Target, an MmcQ/YjbR family DNA-binding protein: MTNQRESILRYAAENFGTTPEYLWKSTPDAAVLRHRENDKWYGLLTNIPAEKLGLPSGRTVHILNVKCSPLETGSLLQKAGIFPAYHMNKTHWVTVLLDGTMPEPELFWLLEESYSLSNGNQFS

Starting binder, a nanobody: QLQLVESGGGLVQAGGSMRLSCAASGSIDGHLMGWHRQAPGKQRELVAAIYGDSTFSDDSVKGRFTISRDNTKNTVYLQMNSLKVEDTAVYYCARLVGGKNAYRYWGQGTQVTVSS

Modelled complex:
Amino acid sequence: MTNQRESILRYAAENFGTTPEYLWKSTPDAAVLRHRENDKWYGLLTNIPAEKLGLPSGRTVHILNVKCSPLETGSLLQKAGIFPAYHMNKTHWVTVLLDGTMPEPELFWLLEESYSLSNGNQFS
Amino acid sequence: QLQLVESGGGLVQAGGSMRLSCAASGSIDGHLMGWHRQAPGKQRELVAAIYGDSTFSDDSVKGRFTISRDNTKNTVYLQMNSLKVEDTAVYYCARLVGGKNAYRYWGQGTQVTVSS
């Protein structure tokens, strides 16, 4: 079974042409997903202590940060596995726990929404 | 250019069932496909999505709506059971396409009206 981090990286490569960027030596597994045309971030895959999300301490959890519409943030935060953004602007980002609970099509839809929101001027 | 054509909508009594179809002019295999709906005065919302054999249904329709696909017919379906007046909306089929720019391909929509 492929873990959800690997599924997201594959989806982003195949559908958006993203090559993940590893910008920090102190967090070498933190992968930035950047929109190729305007260099804006649309995702951040990283690992954080569980307690940073208000979960019981003692373990590291895998997360994905994605952009979302401020109009949708409130309803998204009601879903299991979605948390206020860690390390990102809480008005425009949410944190998704990658523990297998969220179905892949929903994860990919959130990623697609983030990618679309990060796209300034679009050309067909 | 991909074309998506929805069909199967109409008037139905509450508690009834309906199946929507979305015929695509090209392959849907390997792509994220979804159904959205937009009720009057509301924003368009994702109702269900399918990628490969994995499916998702929004909590508002979970247990009542099921998305499926037939790759040989390039068709996506939405089976809607136990319909409620609140399900009244225009239903849109969509395909997201990766590459240099993420394009969403949308159909023109099909009206579903649920009467009490």

The nanobody sits on a largely helical site, where the target's P105, F108 and W109 form a nonpolar patch beside the acidic E112 and E113. All three of its binding loops (CDR1 to CDR3) make contact, as do its framework residues H36 and L46. Numbering runs sequentially along each chain, with no antibody scheme. Every structure and outcome here is a computed prediction, untested by experiment.

Quick sanity check on R104→W in the binder's CDR3: gain, loss, or wash?

A large predicted loss. The arginine lies against the target's W109 and forms a salt bridge with its E113, whereas the tryptophan variant cannot be placed reliably. The broad, rigid ring may be too bulky here.

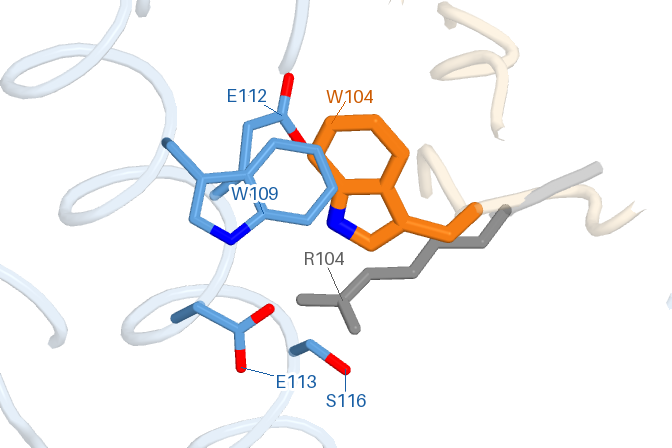
R104→W overlaid on the earlier pose, with the old side chain gray, the new one orange and target W109, E112, E113 and S116 blue. These views use one predicted model apiece and draw its polar contacts as dashes; some don't hold up in repeat predictions, and the text doesn't count them.

Is the combination of F56→N, D58→E and N101→G neutral as far as binding goes?

No, it is predicted to be very detrimental. In CDR2, F56 rests on the target's P103 and E106, and D58 pairs with its K79; N101 in CDR3 has no steady partner. The variant finds no convincing fit. Losing the aromatic ring is a plausible cause, but the trial does not separate the mutations.

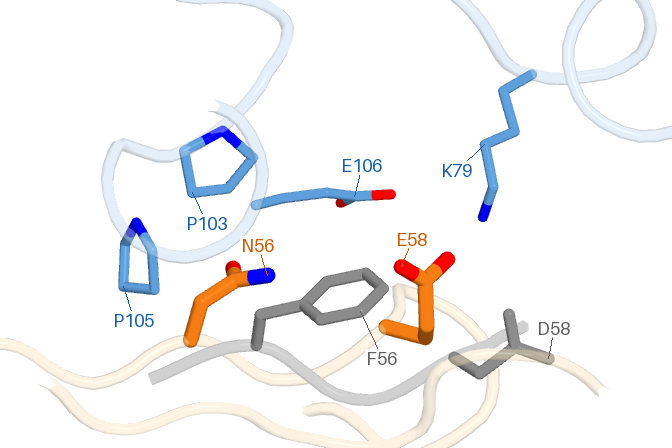
F56→N and D58→E with target K79, P103, P105 and E106.

Would S54→V likely compromise the binder's hold on the target?

Yes, the hold is predicted to weaken severely. This CDR2 serine touches the target's P105, and with valine the binder's position becomes uncertain. A branched, nonpolar side chain may suit this part of the loop poorly.

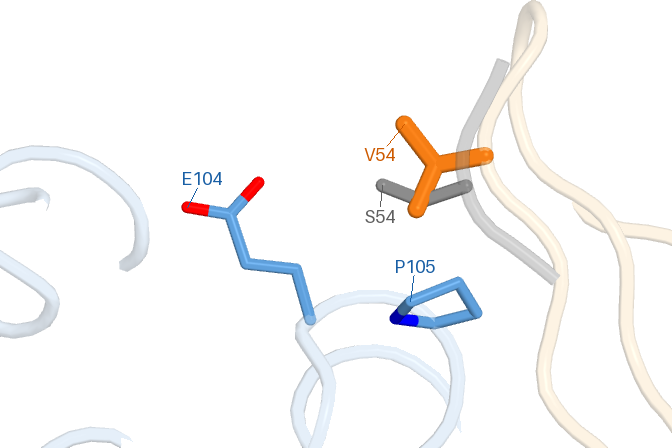
S54→V beside target E104 and P105.

And R104→G: good idea or bad idea for binding?

Neither, really: predicted binding holds steady, and the starting design stays. Glycine gives up the contacts with the target's W109 and E113, and the binder's A102 leaves target Y115. The salt bridge thus appears to add little overall, so its loss alone is unlikely to explain the tryptophan result.

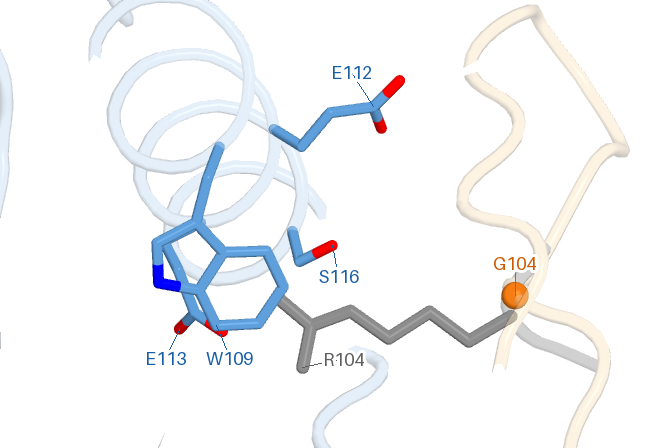
R104→G with target W109, E112, E113 and S116.

Is the variant with A49→V and L96→G predicted to strengthen or weaken binding?

It is predicted to strengthen it, and becomes the best design so far. In CDR2, alanine only grazes the target's P105, while valine presses on both P105 and W109. In CDR3, glycine gives up leucine's packing against target W109 and E112, and the binder's R104 now lies against target E113. The added nonpolar contact, the freed space or both could be responsible.

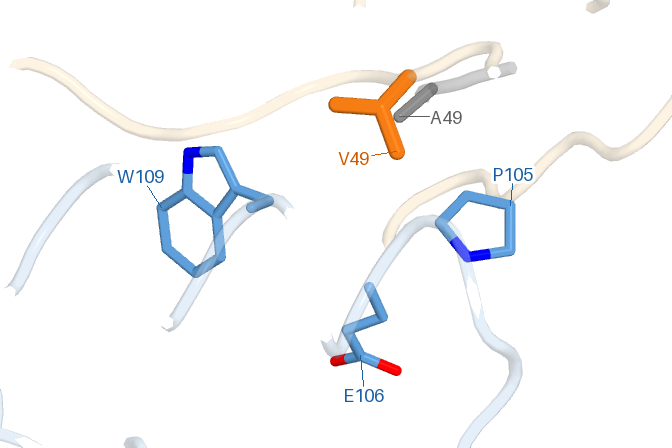
A49→V with target P105, E106 and W109.

Is binding preserved, improved, or reduced following Y51→W and S54→N?

Sharply reduced, in the prediction. Y51 lies against the target's Y11 and F108, and S54 against its P105. With both enlarged, no dependable complex emerges, which suggests that CDR2 has little room to spare at one or both spots.

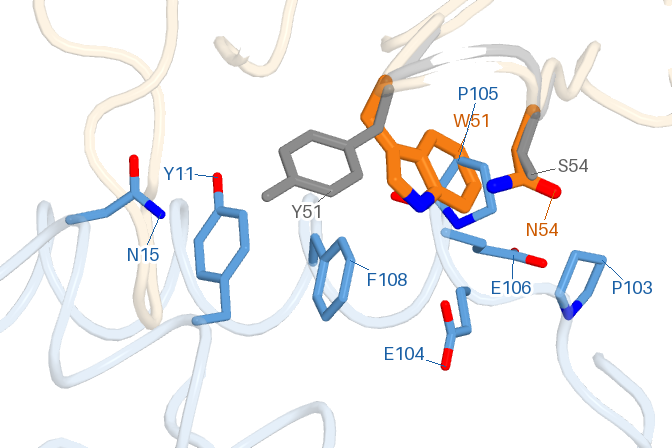
Y51→W and S54→N overlaid on the earlier pose, near target Y11, P105 and F108.

Quick check on L32→M, Y51→H and G98→T: gain, loss, or wash?

A heavy computed loss. L32 in CDR1 covers the target's F108 and W109, Y51 meets its Y11 and F108, and G98 in CDR3 just brushes its N15. The variant's placement is too uncertain to read new contacts. Flexible methionine and more polar histidine may match the aromatic patch less well, or threonine may strain the loop.

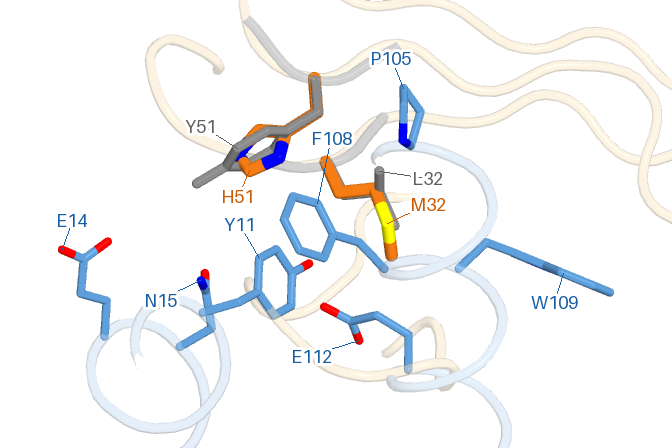
L32→M and Y51→H overlaid on the earlier pose, near target Y11, F108 and W109.

Is R104→D a neutral change for binding?

No, it is expected to do serious harm. In the best design so far, the arginine forms salt bridges with the target's E112 and E113. Aspartate would bring a negative charge to that acidic pair, and repulsion may be why the variant has no clear docking position.

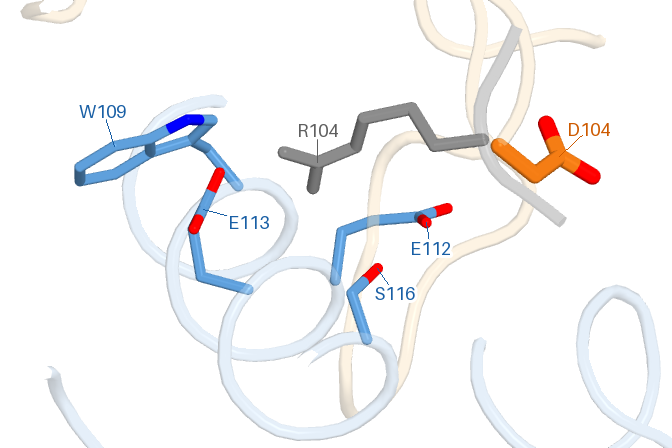
R104→D overlaid on the earlier pose, near target W109, E112 and E113.

Would V49→S with N101→W likely compromise the binder's hold?

Yes, the modelled hold suffers greatly. V49 sits on the target's P105 and W109, while N101 makes no lasting contact. The variant cannot be positioned with confidence. Serine may be too polar for that patch, or tryptophan may disturb CDR3.

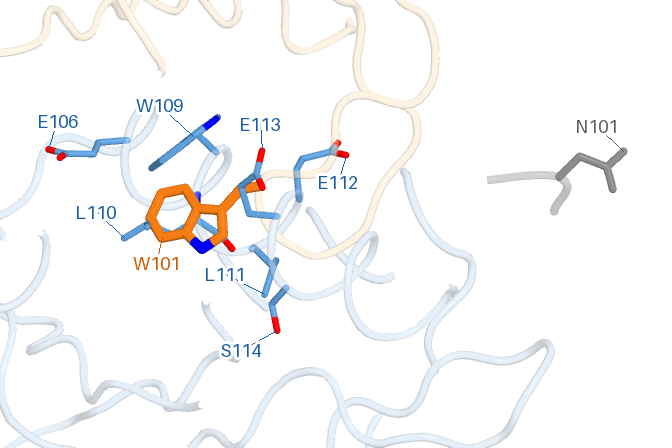
N101→W overlaid on the earlier pose, with target residues including W109, E112 and E113.

How about R104→I: good idea or bad idea for binding?

Good idea: predicted affinity rises greatly, making this the best design so far. Isoleucine gives up the salt bridges but still lies against the target's E112 and E113, and also reaches its W109 and S116. Elsewhere, binder Q43 meets target L71, and binder W106 meets target W109. Despite the nearby acids, compact nonpolar packing seems worth more here than charge pairing.

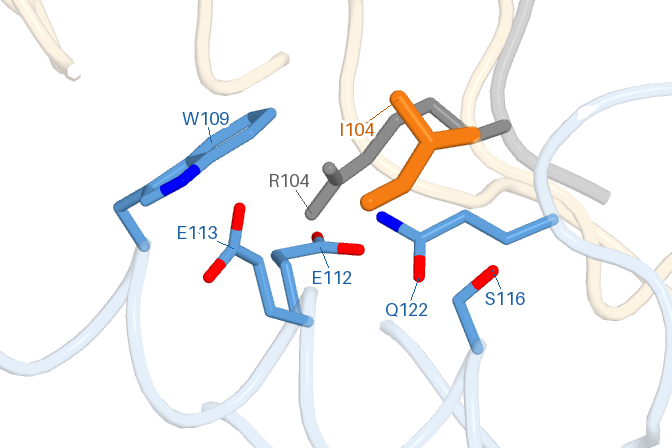
R104→I with target W109, E112, E113 and S116.

Is the I104→P variant predicted to strengthen or weaken binding?

It is predicted to weaken it greatly. Of isoleucine's contacts, proline keeps only a faint touch on the target's S116, and the binder's L32 loses target E112. The lost packing probably matters, and proline may also constrain the backbone unfavorably.

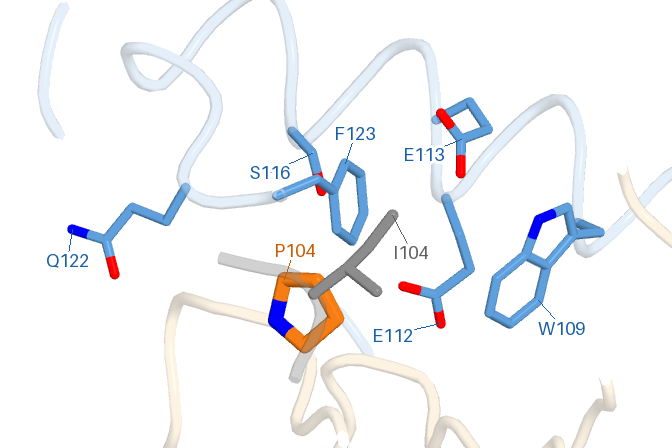
I104→P with target W109, E112, E113 and S116.

Is binding preserved, improved, or reduced following G96→I, V97→A and Y103→K?

Predicted binding is much reduced. Of these CDR3 residues, V97 is the most engaged, resting on the target's F16 and Y115 and hydrogen bonding to its E112 through the backbone. G96 skims target E112, and Y103 the stretch from target S116 to Q122. The variant yields no trustworthy arrangement, perhaps because isoleucine crowds the interface or alanine covers too little of it.

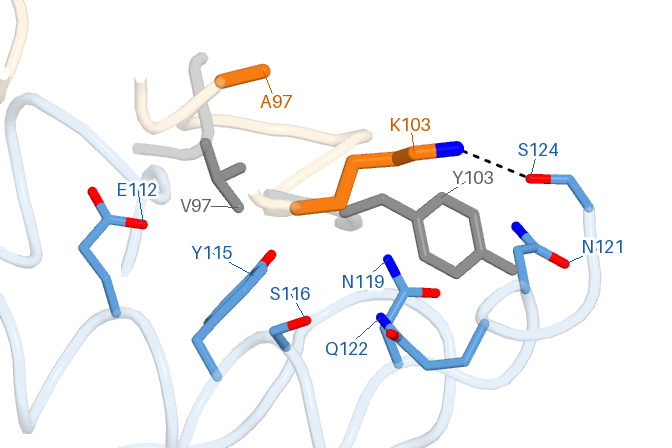
V97→A and Y103→K with target E112, Y115, S116 and N119.

Quick sanity check on L32→F, Y51→T and F56→E: gain, loss, or wash?

A steep predicted loss. Between them, the original residues cover the target's Y11, P103, E106, F108, W109 and E112; where their replacements sit is unclear. Phenylalanine adds bulk, threonine removes a ring, and glutamate would put an acid near target E106. Any of these could hurt.

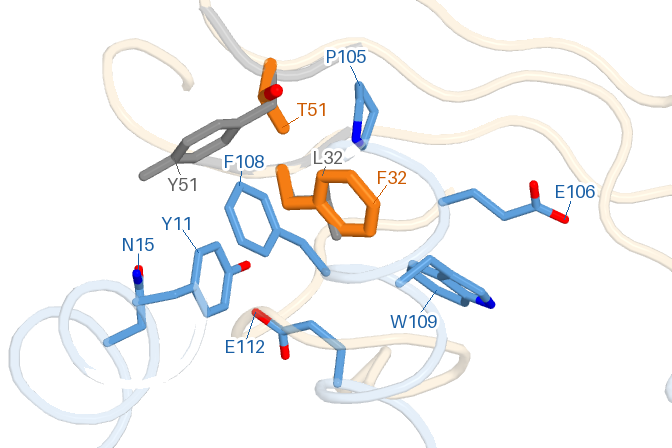
L32→F and Y51→T overlaid on the earlier pose, near target Y11, F108 and W109.

Are V49→A, V97→S and Y103→K together neutral for binding?

No, they are predicted to be highly beneficial, and all are carried forward. Serine keeps the backbone hydrogen bond to the target's E112 and adds one from its hydroxyl, while touching target N15 and F16 rather than F16 and Y115. The restored alanine still meets target P105, and lysine has no steady partner.

Elsewhere, the backbone of binder M33 gains a hydrogen bond to target W109 as binder H36 loses one. Binder L32 trades target E112 for Y11 and P105, and binder I104 leaves target S116. The new hydrogen bonds may explain the gain, though no mutation can be credited alone.

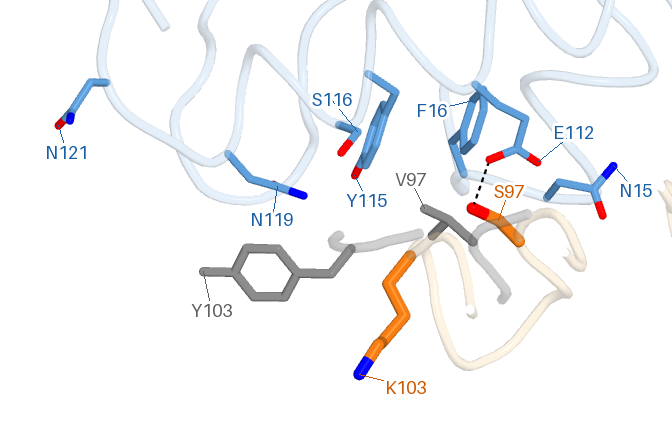
V97→S and Y103→K with target N15, F16, E112 and Y115.

Would L32→Y, A49→I and S54→I likely compromise the hold on the target?

Yes, the computed hold is far weaker. Y32 and I49 touch the target's W109 but lose its P105, which I54 only grazes. Binder Y51 slips off target Y11 and P105, and binder M33 loses its hydrogen bond. The larger side chains seem to lever the loops away from P105, and new hydrogen bonds from binder Q43 to the target backbone do not make up for it.

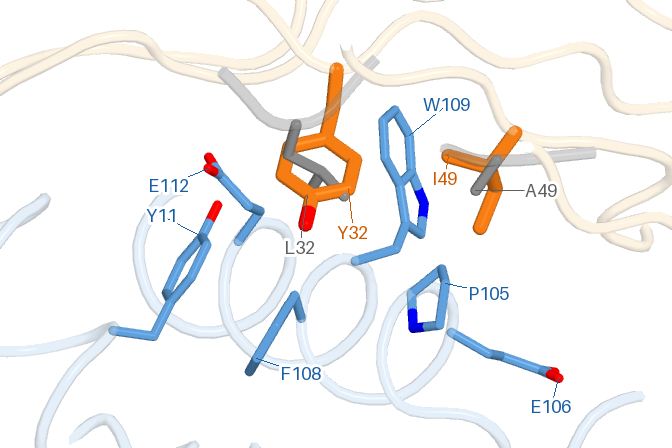
L32→Y and A49→I with target Y11, P105, F108 and W109.

What about A102→P: good idea or bad idea for binding?

Neither: modelled binding stays about level, and the alanine is kept. Both residues rest against the target's F16 and Y115, so this CDR3 position appears to accommodate proline's ring without profiting from it.

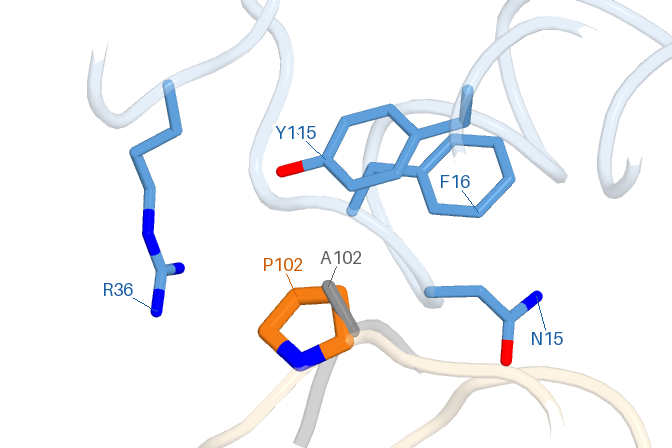
A102→P with target N15, F16, R36 and Y115.

Is the variant with G34→I and A49→I predicted to strengthen or weaken binding?

It is predicted to weaken it. In CDR1, I34 presses on the target's W109, which glycine scarcely reaches, and I49 extends beyond target P105 to E106 and W109. Binder W106 also meets that tryptophan. However, binder M33 and A94 lose their contacts with it, and binder L32 leaves target Y11. The added bulk seems to displace more useful interactions.

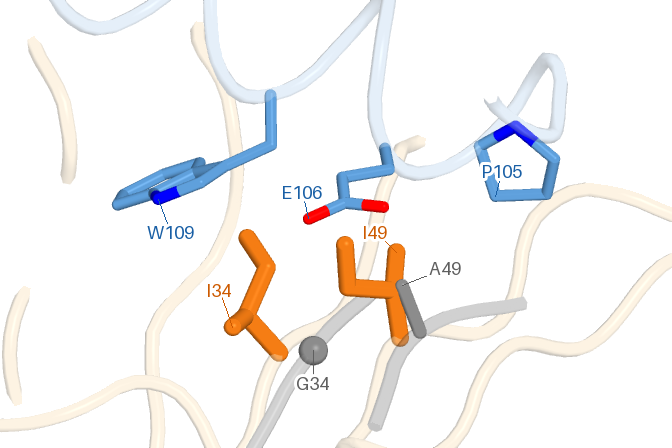
G34→I and A49→I with target P105, E106 and W109.

The best design overall carries L96→G, V97→S, Y103→K and R104→I. Its interface is confidently modelled, and it is predicted to bind far better than the starting design.

Final sequence: QLQLVESGGGLVQAGGSMRLSCAASGSIDGHLMGWHRQAPGKQRELVAAIYGDSTFSDDSVKGRFTISRDNTKNTVYLQMNSLKVEDTAVYYCARGSGGKNAKIYWGQGTQVTVSS

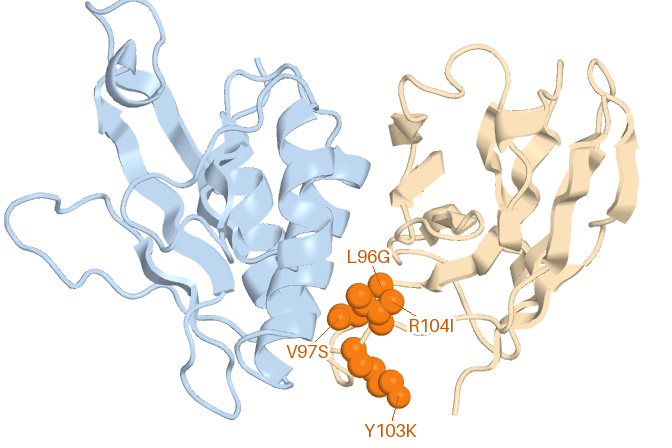
The final complex, with the target pale blue, the binder pale orange and side chains that differ from the start as orange spheres.

What does this target want from a binder?

The predictions favor close, uncrowded coverage of the target's P105, F108 and W109. The binder supplies this with aliphatic L32, aromatic Y51 and F56, and small residues at 34, 49, 54 and 96. Its H36, L46 and A94 surround target W109, which also hydrogen bonds to the backbone of binder M33. At the edges, binder D58 pairs with target K79, and binder Q43 touches target L71.

In CDR3, the clearest preference is for isoleucine at 104, lying across the target's W109, E112 and E113. The favored design also has serine at 97 bonding to target E112, while alanine or proline at 102 can cover target F16 and Y115.

The predictions argue against tryptophan, aspartate or proline at binder position 104, and against valine at 54. Less certainly, because the mutations come in groups, they disfavor replacing the binder's Y51 or F56, or adding large side chains around the target's P105 and W109.